The target is a nuclease from Alphaproteobacteria, possibly a single domain of a larger protein. The site is mainly one face of a helix, together with neighbouring loops and a stretch near the N-terminus.

Target sequence: MNLALALLAALSLTVTDGDTVRLGDERIRLIGVDTPEVRRPKCKAEKMLGDRATIYVKARLATAKDVQINRDGVDRYGRTLAHVVLDGEDLGKALIDAGLGMEYYGGRRGWKWC

The binder is an antibody Fv with this starting sequence: VH: EVQLQESGPSLVKPSQTLSLTCSVTGDSVTSGYWSWIRKFPGNKLEYMGYINFNGDTYYHPSLKSRISITRDTSKNQYYLQLNSVTTEDTATYYCASEREGVWGAGTTVTVSS VL: DIVLTQSPATLSVTPGDSVSLSCRASQSVFDLLHWYQQKSHESPRLLIKYASTRMSGIPSRFSGSGSGTDFTLSINSVETEDFGMYFCQQSFDLPFTFGGGTKLEIK

Co-folded model of the target and the binder:
């Protein structure tokens, strides 16, 4: 894996929602975090919090100087599973600390957005 | 390092179009977000808008009918155009890199007959 | 628009004093709050981003704290070179907005 390509790729990241970003055609799902659904939310509160999580990720990517994508697998939908590290801080952790996501590694969710 | 420099007229007559250029060195205008901000007399700052790596723009709603932000990637420059200016547009105009948090030196534009 | 209210408007201090500048947001901006310093005839200089991350080259006497709606910029042992205007800026929701500023002056 070429480090220079990773740096260039980080400058071109776009945001799908709070836990999903894109590098061109590569869909990247953040490891360790679940954020509220924006496309088919179960309530207004979920939509609103999900939109805020999406905005938060856009803001962080717009101002991040160093971006690392540590890829670790592919899910059943073809998404790359990865940690995205912004200036030394894991984006999934930043979302959790901001109250915009919950720690999640698969399985049953123990939280509700509504 | 990243440096930004504004250039353009210092005096513009009411109803004319204000056109400013931001020249960028040390980074490419095709990566990240590139902004225009202005500071009015009395030290009030207003975020005017941006152009990003995809060429997408954002404009402050109060300016949306009169503002345009564009770029020329071959010259590594981006531009502000503000139509139909009034004396209320008198300000110091800054271009800025959102990623680096670096601003240009600023250029003061007076709108006066 | 998210309104940022800075207080006090003016802060007069003797060099060596420690001070705190306040920025209050009308709604949560999470940690997406940044602090700028602007001295006379200079462009703004980014001091702190994301509420508490000091930018490279910024003296350690500057620190930021807070999250959500209440933010503080602290300057330990103010030096004469520190006087000028201080602005907070939020980058959570568009349009991005700035506070009205705090003027730090020597006396």
């Amino acid at each position: 894996m070429n480090l220079a390509l990773a740096l260039l790729a980080a400058l071109s990241l776009t945001v799908t929602d709070g836990d999903t970003v894109r590098l061109g055609d590569e869909r990247i799902r953040l490891i360790g975090v679940d954020t509220p659904e924006v496309r088919r939310p179960k309530c207004k509160a979920e939509k609103m919090l999900g939109d805020r999580a999406t905005i938060y990720v856009k803001a962080r990517l717009a101002t991040a100087k160093d971006v690392q994508i540590n890829r670790d697998g592919v899910d059943r939908y073809g998404r790359t599973l990865a940690h995205v590290v912004l200036d030394g801080e894991d984006l999934g952790k930043a979302l959790i600390d901001a109250g915009l996501g919950m720690e999640y590694y698969g399985g049953r969710r123990g939280w509700k957005w509504c | 390092e990243v440096q930004l420099q504004e250039s353009g007229p210092s005096l513009v007559k009411p109803s004319q179009t204000l056109s400013l250029t931001c020249s960028v060195t040390g980074d490419s205008v095709t990566s990240g977000y590139w902004s225009w901000i202005r500071k009015f007399p009395g030290n009030k700052l207003e975020y005017m808008g941006y152009i990003n790596f995809n060429g997408d723009t954002y404009y402050h709603p109060s300016l949306k009918s009169r503002i345009s932000i564009t770029r020329d990637t071959s010259k590594n420059q981006y531009y502000l155009q503000l139509n139909s200016v009034t004396t209320e547009d008198t300000a110091t105009y800054y271009c800025a890199s959102e990623r680096e948090g670096v601003w240009g030196a600023g250029t003061t534009v007076t709108v006066s007959s | 628009d998210i309104v940022l209210t800075q207080s006090p408007a003016t802060l007069s201090v003797t060099p060596g004093d420690s001070v705190s500048l306040s920025c209050r947001a009308s709604q949560s901006v999470f940690d997406l709050l940044h602090w700028y310093q602007q001295k006379s005839h200079e462009s703004p200089r980014l001091l702190i981003k994301y509420a508490s991350t000091r930018m490279s080259g910024i003296p350690s006497r500057f620190s930021g704290s807070g999250s959500g709606t209440d933010f503080t910029l602290s300057i330990n042992s103010v030096e004469t070179e520190d006087f000028g205007m201080y602005f907070c800026q939020q980058s959570f929701d568009l349009p991005f907005t700035f506070g009205g500023g705090t003027k730090l002056e020597i006396k």

Heavy-chain residues are marked H: and light-chain residues L:, numbered sequentially along each chain rather than by an antibody scheme. Residues without a prefix belong to the target. All structures and binding changes here are computed predictions, not experimental observations.

At the start, the light chain covers the helix from R52 to T63, while the heavy chain meets A62, the loop residues A64 and K65, and L11, S12 and T14. Each mutant is built on and compared with the working design, the best one so far.

What does H:Y33→W + L:Y50→F + L:F92→R do to the starting design?

Result: Predicted binding is much weaker. The original side chains touch A62 (H:Y33), R60 and T63 (L:Y50), and R52 and I55 (L:F92). Phenylalanine lacks the hydroxyl for a hydrogen bond to T63, and arginine could repel R52, but the mutant cannot be placed reliably and no single cause stands out.

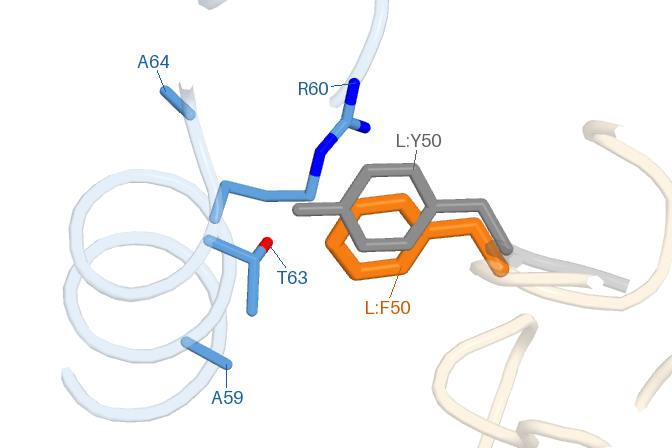
L:Y50→F beside R60 and T63, with the old side chain gray, the new one orange and target residues blue, as in all the close-ups. These views use one predicted model apiece and draw its polar contacts as dashes; only those that persist from model to model count as bonds in the text.

How does H:S31→F + L:Y50→E + L:D93→L fare?

Result: There is a predicted loss. H:S31 rests against L11 and L:D93 grazes I55, while the new contacts are uncertain. Glutamate might pair with R60, but it gives up the ring that lies against that arginine.

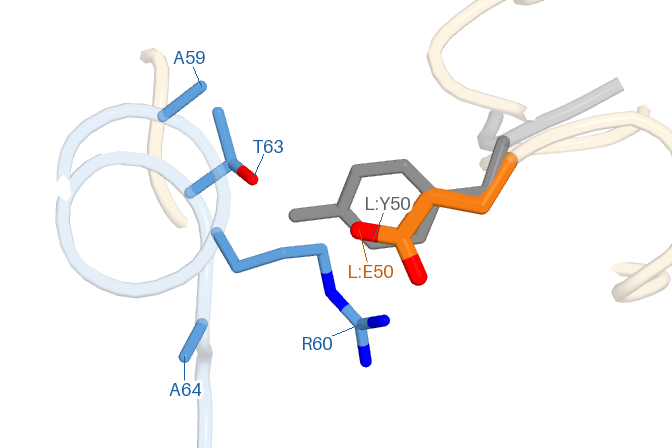
L:Y50→E among A59, R60, T63 and A64.

What about H:E98→L, in CDR-H3?

Result: Predicted affinity is higher, and this becomes the working design. The glutamate only brushes A62 and T63, whereas leucine settles against T63. Neither target residue offers a positive charge, so a nonpolar side chain probably suits this spot better than an acid.

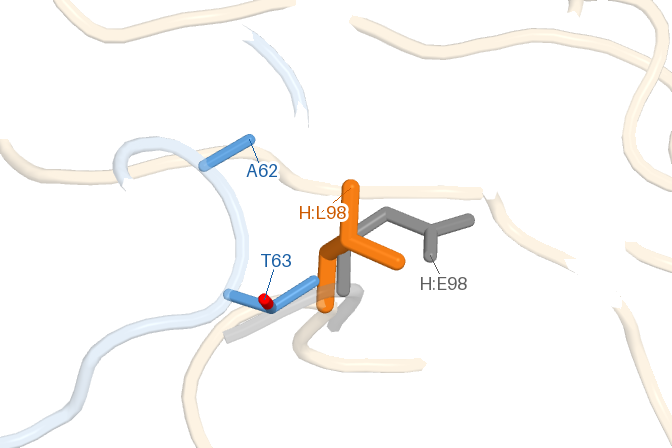
H:E98→L next to A62 and T63.

What happens in CDR-H2 with H:F53→D?

Result: The mutation is predicted to weaken binding. The ring lies against L11 and S12, but aspartate just skims A10. The binder shifts, H:S31 and H:R99 lose L11, and L:F92 loses R52. A short, charged side chain seems poorly matched to this uncharged stretch.

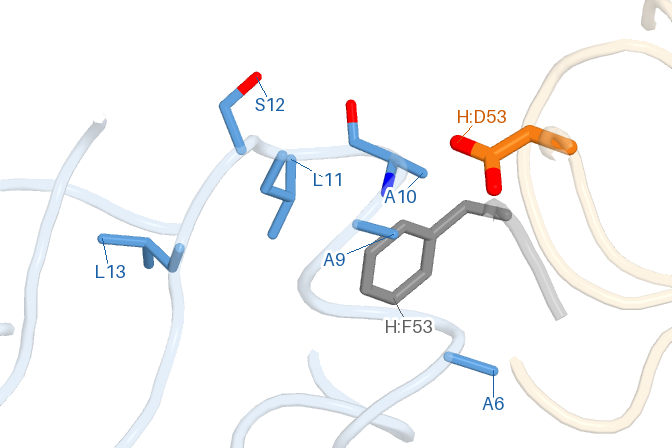
H:F53→D near the target segment containing A10, L11 and S12.

Where does H:R99→K + L:S91→P + L:F96→Y take the design?

Result: It brings a large predicted gain and becomes the working design. H:K99 contacts T63 and K65, where arginine touched L11, A64 and K65. L:P91 presses on T63, where serine only grazed A59. Neither residue at L:96 holds a steady target contact.

Elsewhere, H:L98 gains A62, L:Y50 adds packing on T63 and L:F92 gains Y56, although L:L32 loses R60. A closer fit around T63 is a plausible explanation, but the credit belongs to the three mutations together.

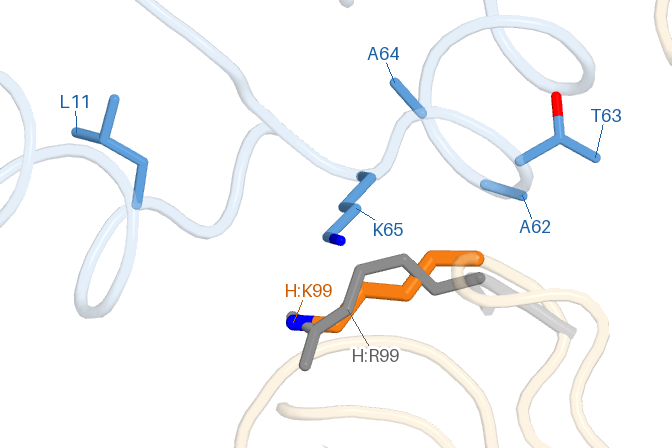
H:R99→K with L11 and the stretch from A62 to K65.

What is the effect of L:D31→V, in CDR-L1?

Result: Predicted binding is far weaker. In the working design, this aspartate touches and hydrogen-bonds to Y56 and forms a salt bridge with R60. The mutant has no dependable pose, but valine can make neither polar bond, which likely explains the loss.

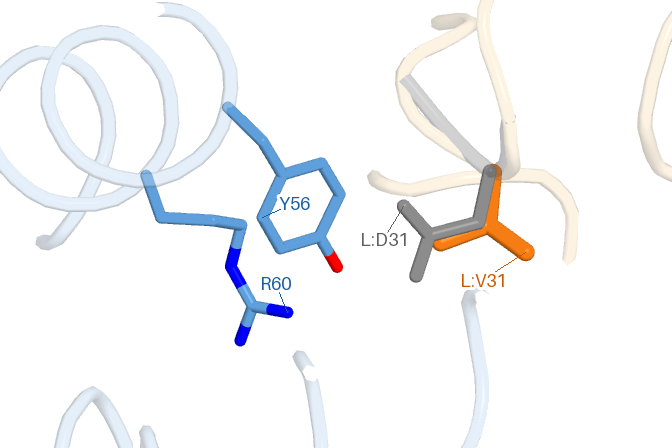
L:D31→V beside Y56 and R60, overlaid on the working design's pose.

How does H:F53→Q compare with the working design?

Result: The mutation is predicted to be tolerated, with no clear gain, and is not kept. The ring, now against S12 and T14, gives way to a glutamine that touches S12 and hydrogen-bonds to the L11 backbone. A salt bridge between L:K49 and D87 disappears. Aromaticity thus appears optional here, and glutamine may do better than aspartate because it is longer and neutral.

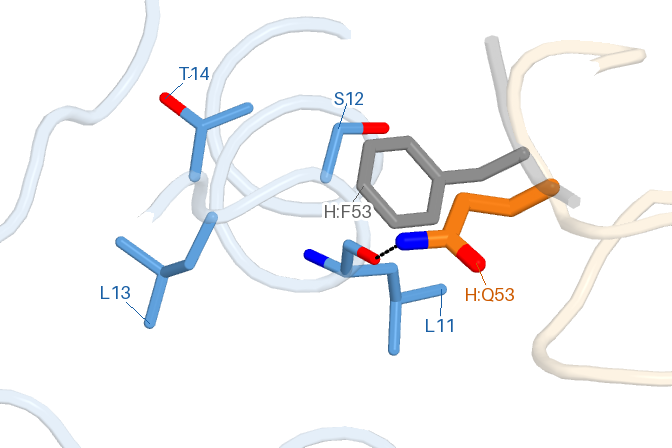
H:F53→Q alongside L11, S12, L13 and T14.

What follows from L:S28→R?

Result: Predicted affinity is essentially unchanged, and the serine stays. Serine brushes R52 and arginine brushes A98. Neither really engages the target, suggesting a position on the rim of the interface.

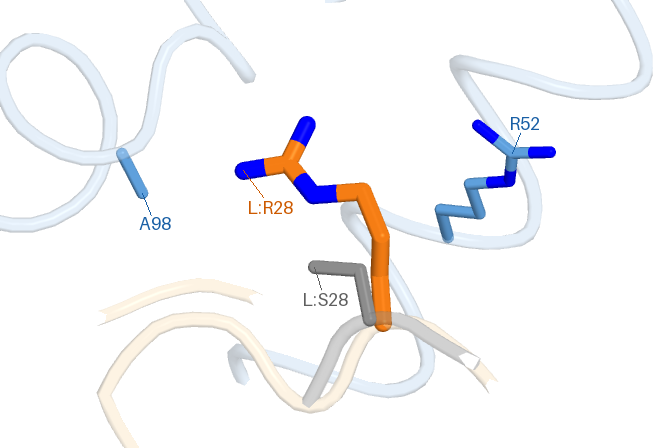
L:S28→R with R52 and A98.

And L:P91→G, in CDR-L3?

Result: This is predicted to be damaging. Proline's contact with T63 is replaced by a faint touch on A59. L:L32 trades A59 for R60, and L:D93 loses its contact with I55. Glycine has no side chain and frees the backbone, so proline probably contributes packing, loop shape or both.

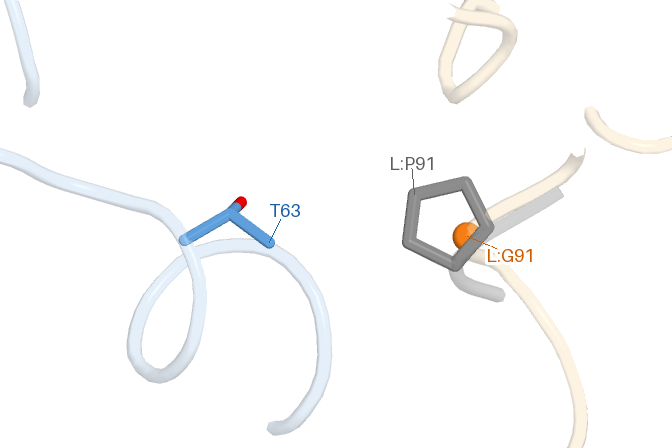
L:P91→G next to T63.

What does L:F30→L change?

Result: Predicted affinity is lower. Phenylalanine spans R52, Y56 and L100, while leucine reaches only Y56. The L:D31 salt bridge to R60 and the L:D93 contact with I55 also go. Being hydrophobic is apparently not enough, and the broad ring seems to cover this patch better.

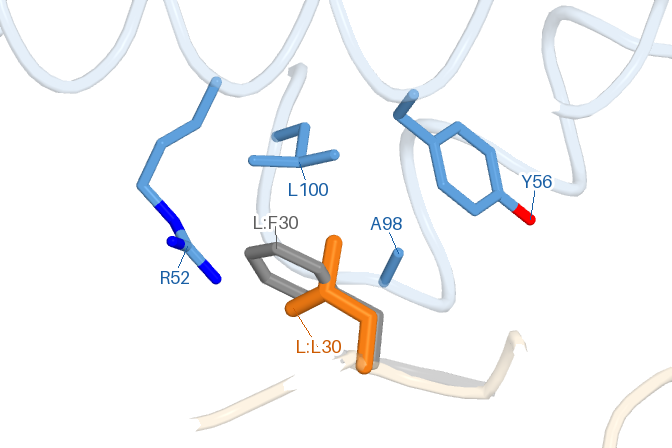
L:F30→L among R52, Y56, A98 and L100.

How does the design respond to H:Y33→L + L:Y50→Q + L:P91→T?

Result: The predicted loss is large. H:L33 still touches A62. L:Q50 hydrogen-bonds to R60 but abandons T63, and L:T91 only skims A59 and T63. H:L98 loses A62 and T63, and L:D31 loses its salt bridge. New contacts from H:F53 to L11 and L:F30 to A98 apparently cannot offset the loosening around T63.

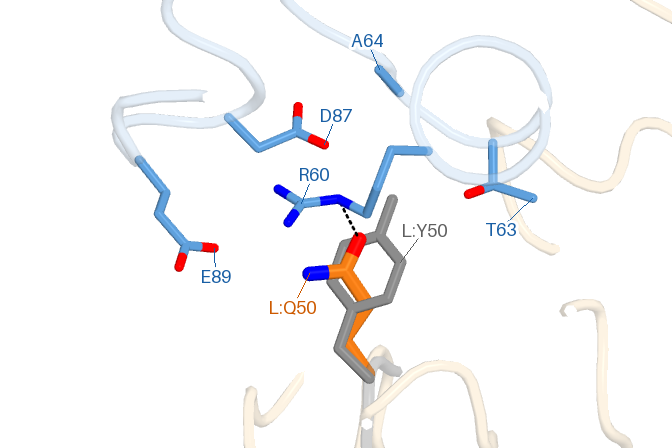
L:Y50→Q with R60, T63, A64, D87 and E89.

What comes of H:Y33→K + L:D31→I + L:Y50→F?

Result: The set is predicted to be highly damaging, and its placement is uncertain. A charge replaces the ring beside A62, and the groups that bond to Y56, R60 and T63 are removed. The valine mutant suggests that losing L:D31 could be enough by itself.

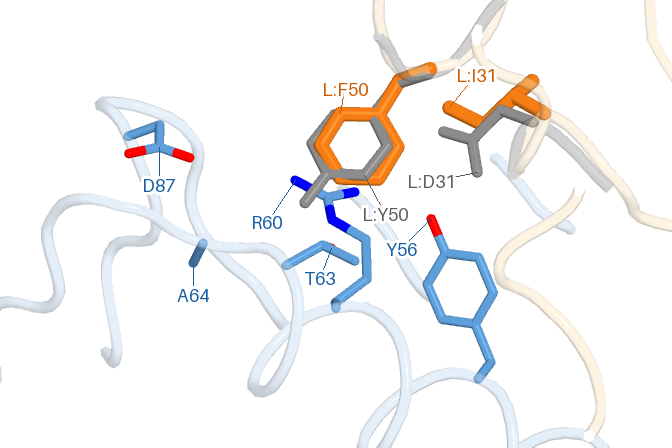
L:Y50→F and L:D31→I near Y56, R60 and T63, overlaid on the working design's pose.

What about L:L32→N?

Result: Predicted affinity is much lower. Leucine sits against Y56 and A59 on the helix face, and no convincing bound arrangement emerges for asparagine. The two are similar in size, so the likely problem is a polar amide on a nonpolar patch.

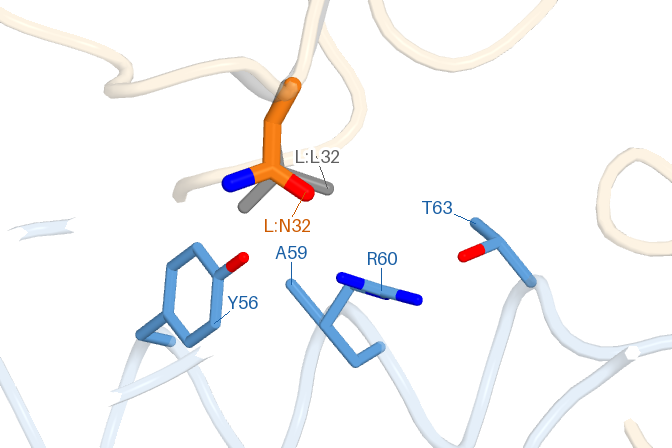
L:L32→N facing Y56, A59, R60 and T63, overlaid on the working design's pose.

What does H:L98→P + H:K99→R + L:L32→F do?

Result: It is predicted to weaken binding greatly. The replaced residues cover A62 and T63 (H:L98), T63 and K65 (H:K99), and Y56 and A59 (L:L32). Proline might distort CDR-H3 and phenylalanine might crowd the helix, but without a trustworthy pose these remain guesses.

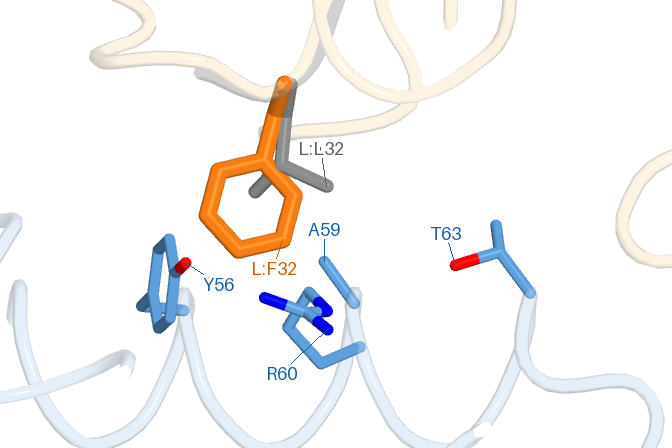
L:L32→F by Y56, A59, R60 and T63, overlaid on the working design's pose.

How does H:S31→T fare, in CDR-H1?

Result: Predicted binding is about level, so the working design stands. Serine now only grazes A9, while threonine rests on L8. L:F30 picks up A98 and H:F53 lets go of T14. These small exchanges seem to cancel.

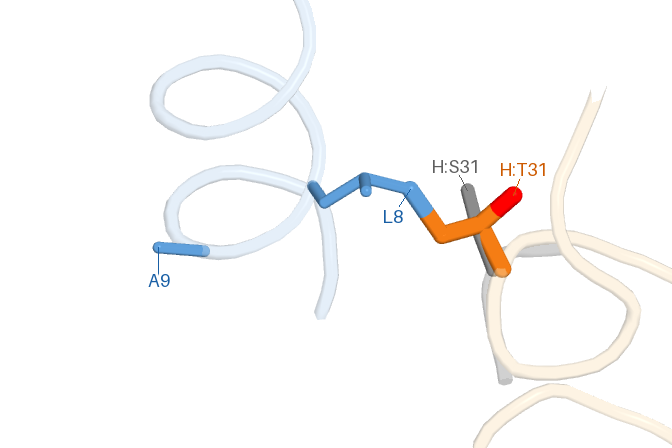
H:S31→T beside L8 and A9.

What happens with H:F53→P + H:N54→Y + L:D93→G?

Result: Predicted binding is far weaker. H:P53 touches L11 instead of S12 and T14. H:Y54 takes over both, where asparagine merely brushed T14, and hydrogen-bonds to the S12 backbone. L:G93 loses I55, H:L98 loses A62, and L:L32 gains R60. This reshuffling does not readily explain so large a drop, though proline and glycine may both disturb their loops.

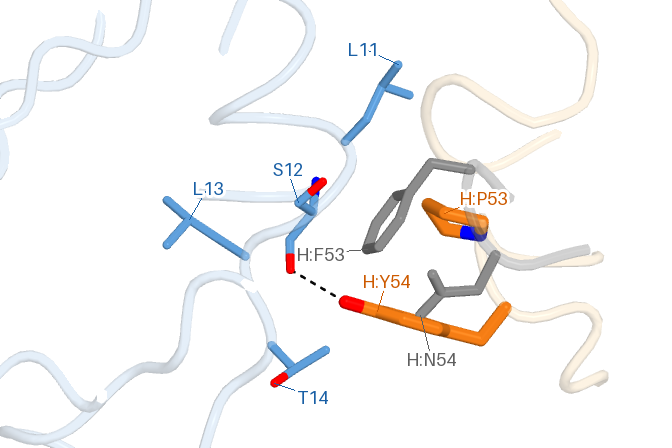
H:N54→Y and H:F53→P along L11, S12, L13 and T14.

What is the outcome of L:F30→L + L:Y50→W + L:D93→F?

Result: There is a large predicted loss. L:L30 keeps Y56 and L100 but misses R52. L:W50 lies against R60, A64 and D87 and still hydrogen-bonds to T63, though it no longer packs there. L:F93 retains I55, and L:L32 gains R60. L:F30→L is unfavorable alone, but the contacts do not account for the further decline.

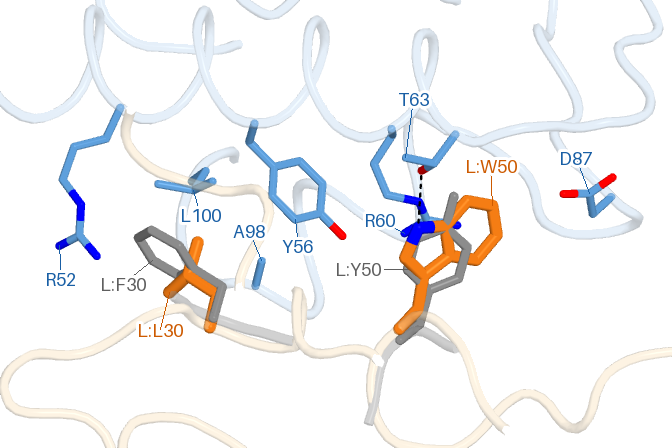
L:Y50→W and L:F30→L with R52, Y56, R60, T63, D87 and L100.

How does H:S31→Y + L:F30→S + L:Y50→E compare?

Result: Predicted affinity is far lower, and the new contacts cannot be established. Bulk is added near A9, the ring over R52, Y56 and L100 is removed, and so is the ring over R60 and T63. Glutamate could also be repelled by D87, although the individual effects cannot be separated.

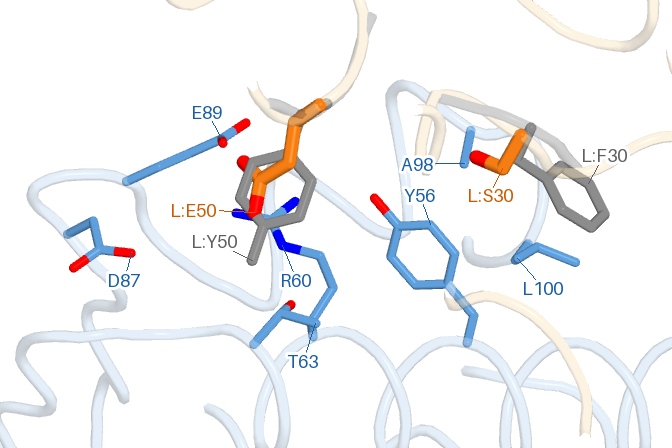
L:Y50→E and L:F30→S near Y56, R60, T63, D87 and L100, overlaid on the working design's pose.

The best design overall carries H:E98→L + H:R99→K + L:S91→P + L:F96→Y. Its predicted binding is much stronger than that of the starting design, and its interface is modelled with confidence.

Final sequence: VH: EVQLQESGPSLVKPSQTLSLTCSVTGDSVTSGYWSWIRKFPGNKLEYMGYINFNGDTYYHPSLKSRISITRDTSKNQYYLQLNSVTTEDTATYYCASLKEGVWGAGTTVTVSS VL: DIVLTQSPATLSVTPGDSVSLSCRASQSVFDLLHWYQQKSHESPRLLIKYASTRMSGIPSRFSGSGSGTDFTLSINSVETEDFGMYFCQQPFDLPYTFGGGTKLEIK

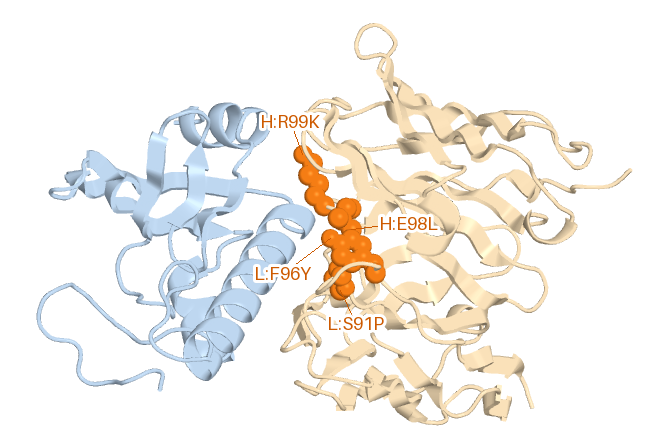
The whole final complex, with the target pale blue, the binder pale orange and side chains that differ from the start as orange spheres.

So what does this target want from a binder? On the helix, the predictions favor a broad aromatic at L:30 over R52, Y56 and L100, an acid at L:31 for Y56 and R60, and a nonpolar leucine at L:32 against Y56 and A59. Around A62 and T63 they favor close packing by H:L98 and L:P91, with H:K99 supported only as part of a set.

Tyrosine at L:50, which packs on R60 and hydrogen-bonds to T63, looks worth keeping, as do H:Y33 on A62 and L:F92 on I55 and Y56, though none is changed in isolation. The salt bridges from H:E100 to K65 and L:K49 to D87, and the contact of L:D93 with I55, round out the modelled interface. The edges allow some freedom, with arginine at L:28, threonine at H:31 and glutamine at H:53 each predicted to be neutral.

The predictions argue against an acid at H:53 or H:98, a smaller side chain at L:30, a hydrophobic one at L:31, a polar one at L:32 and glycine at L:91.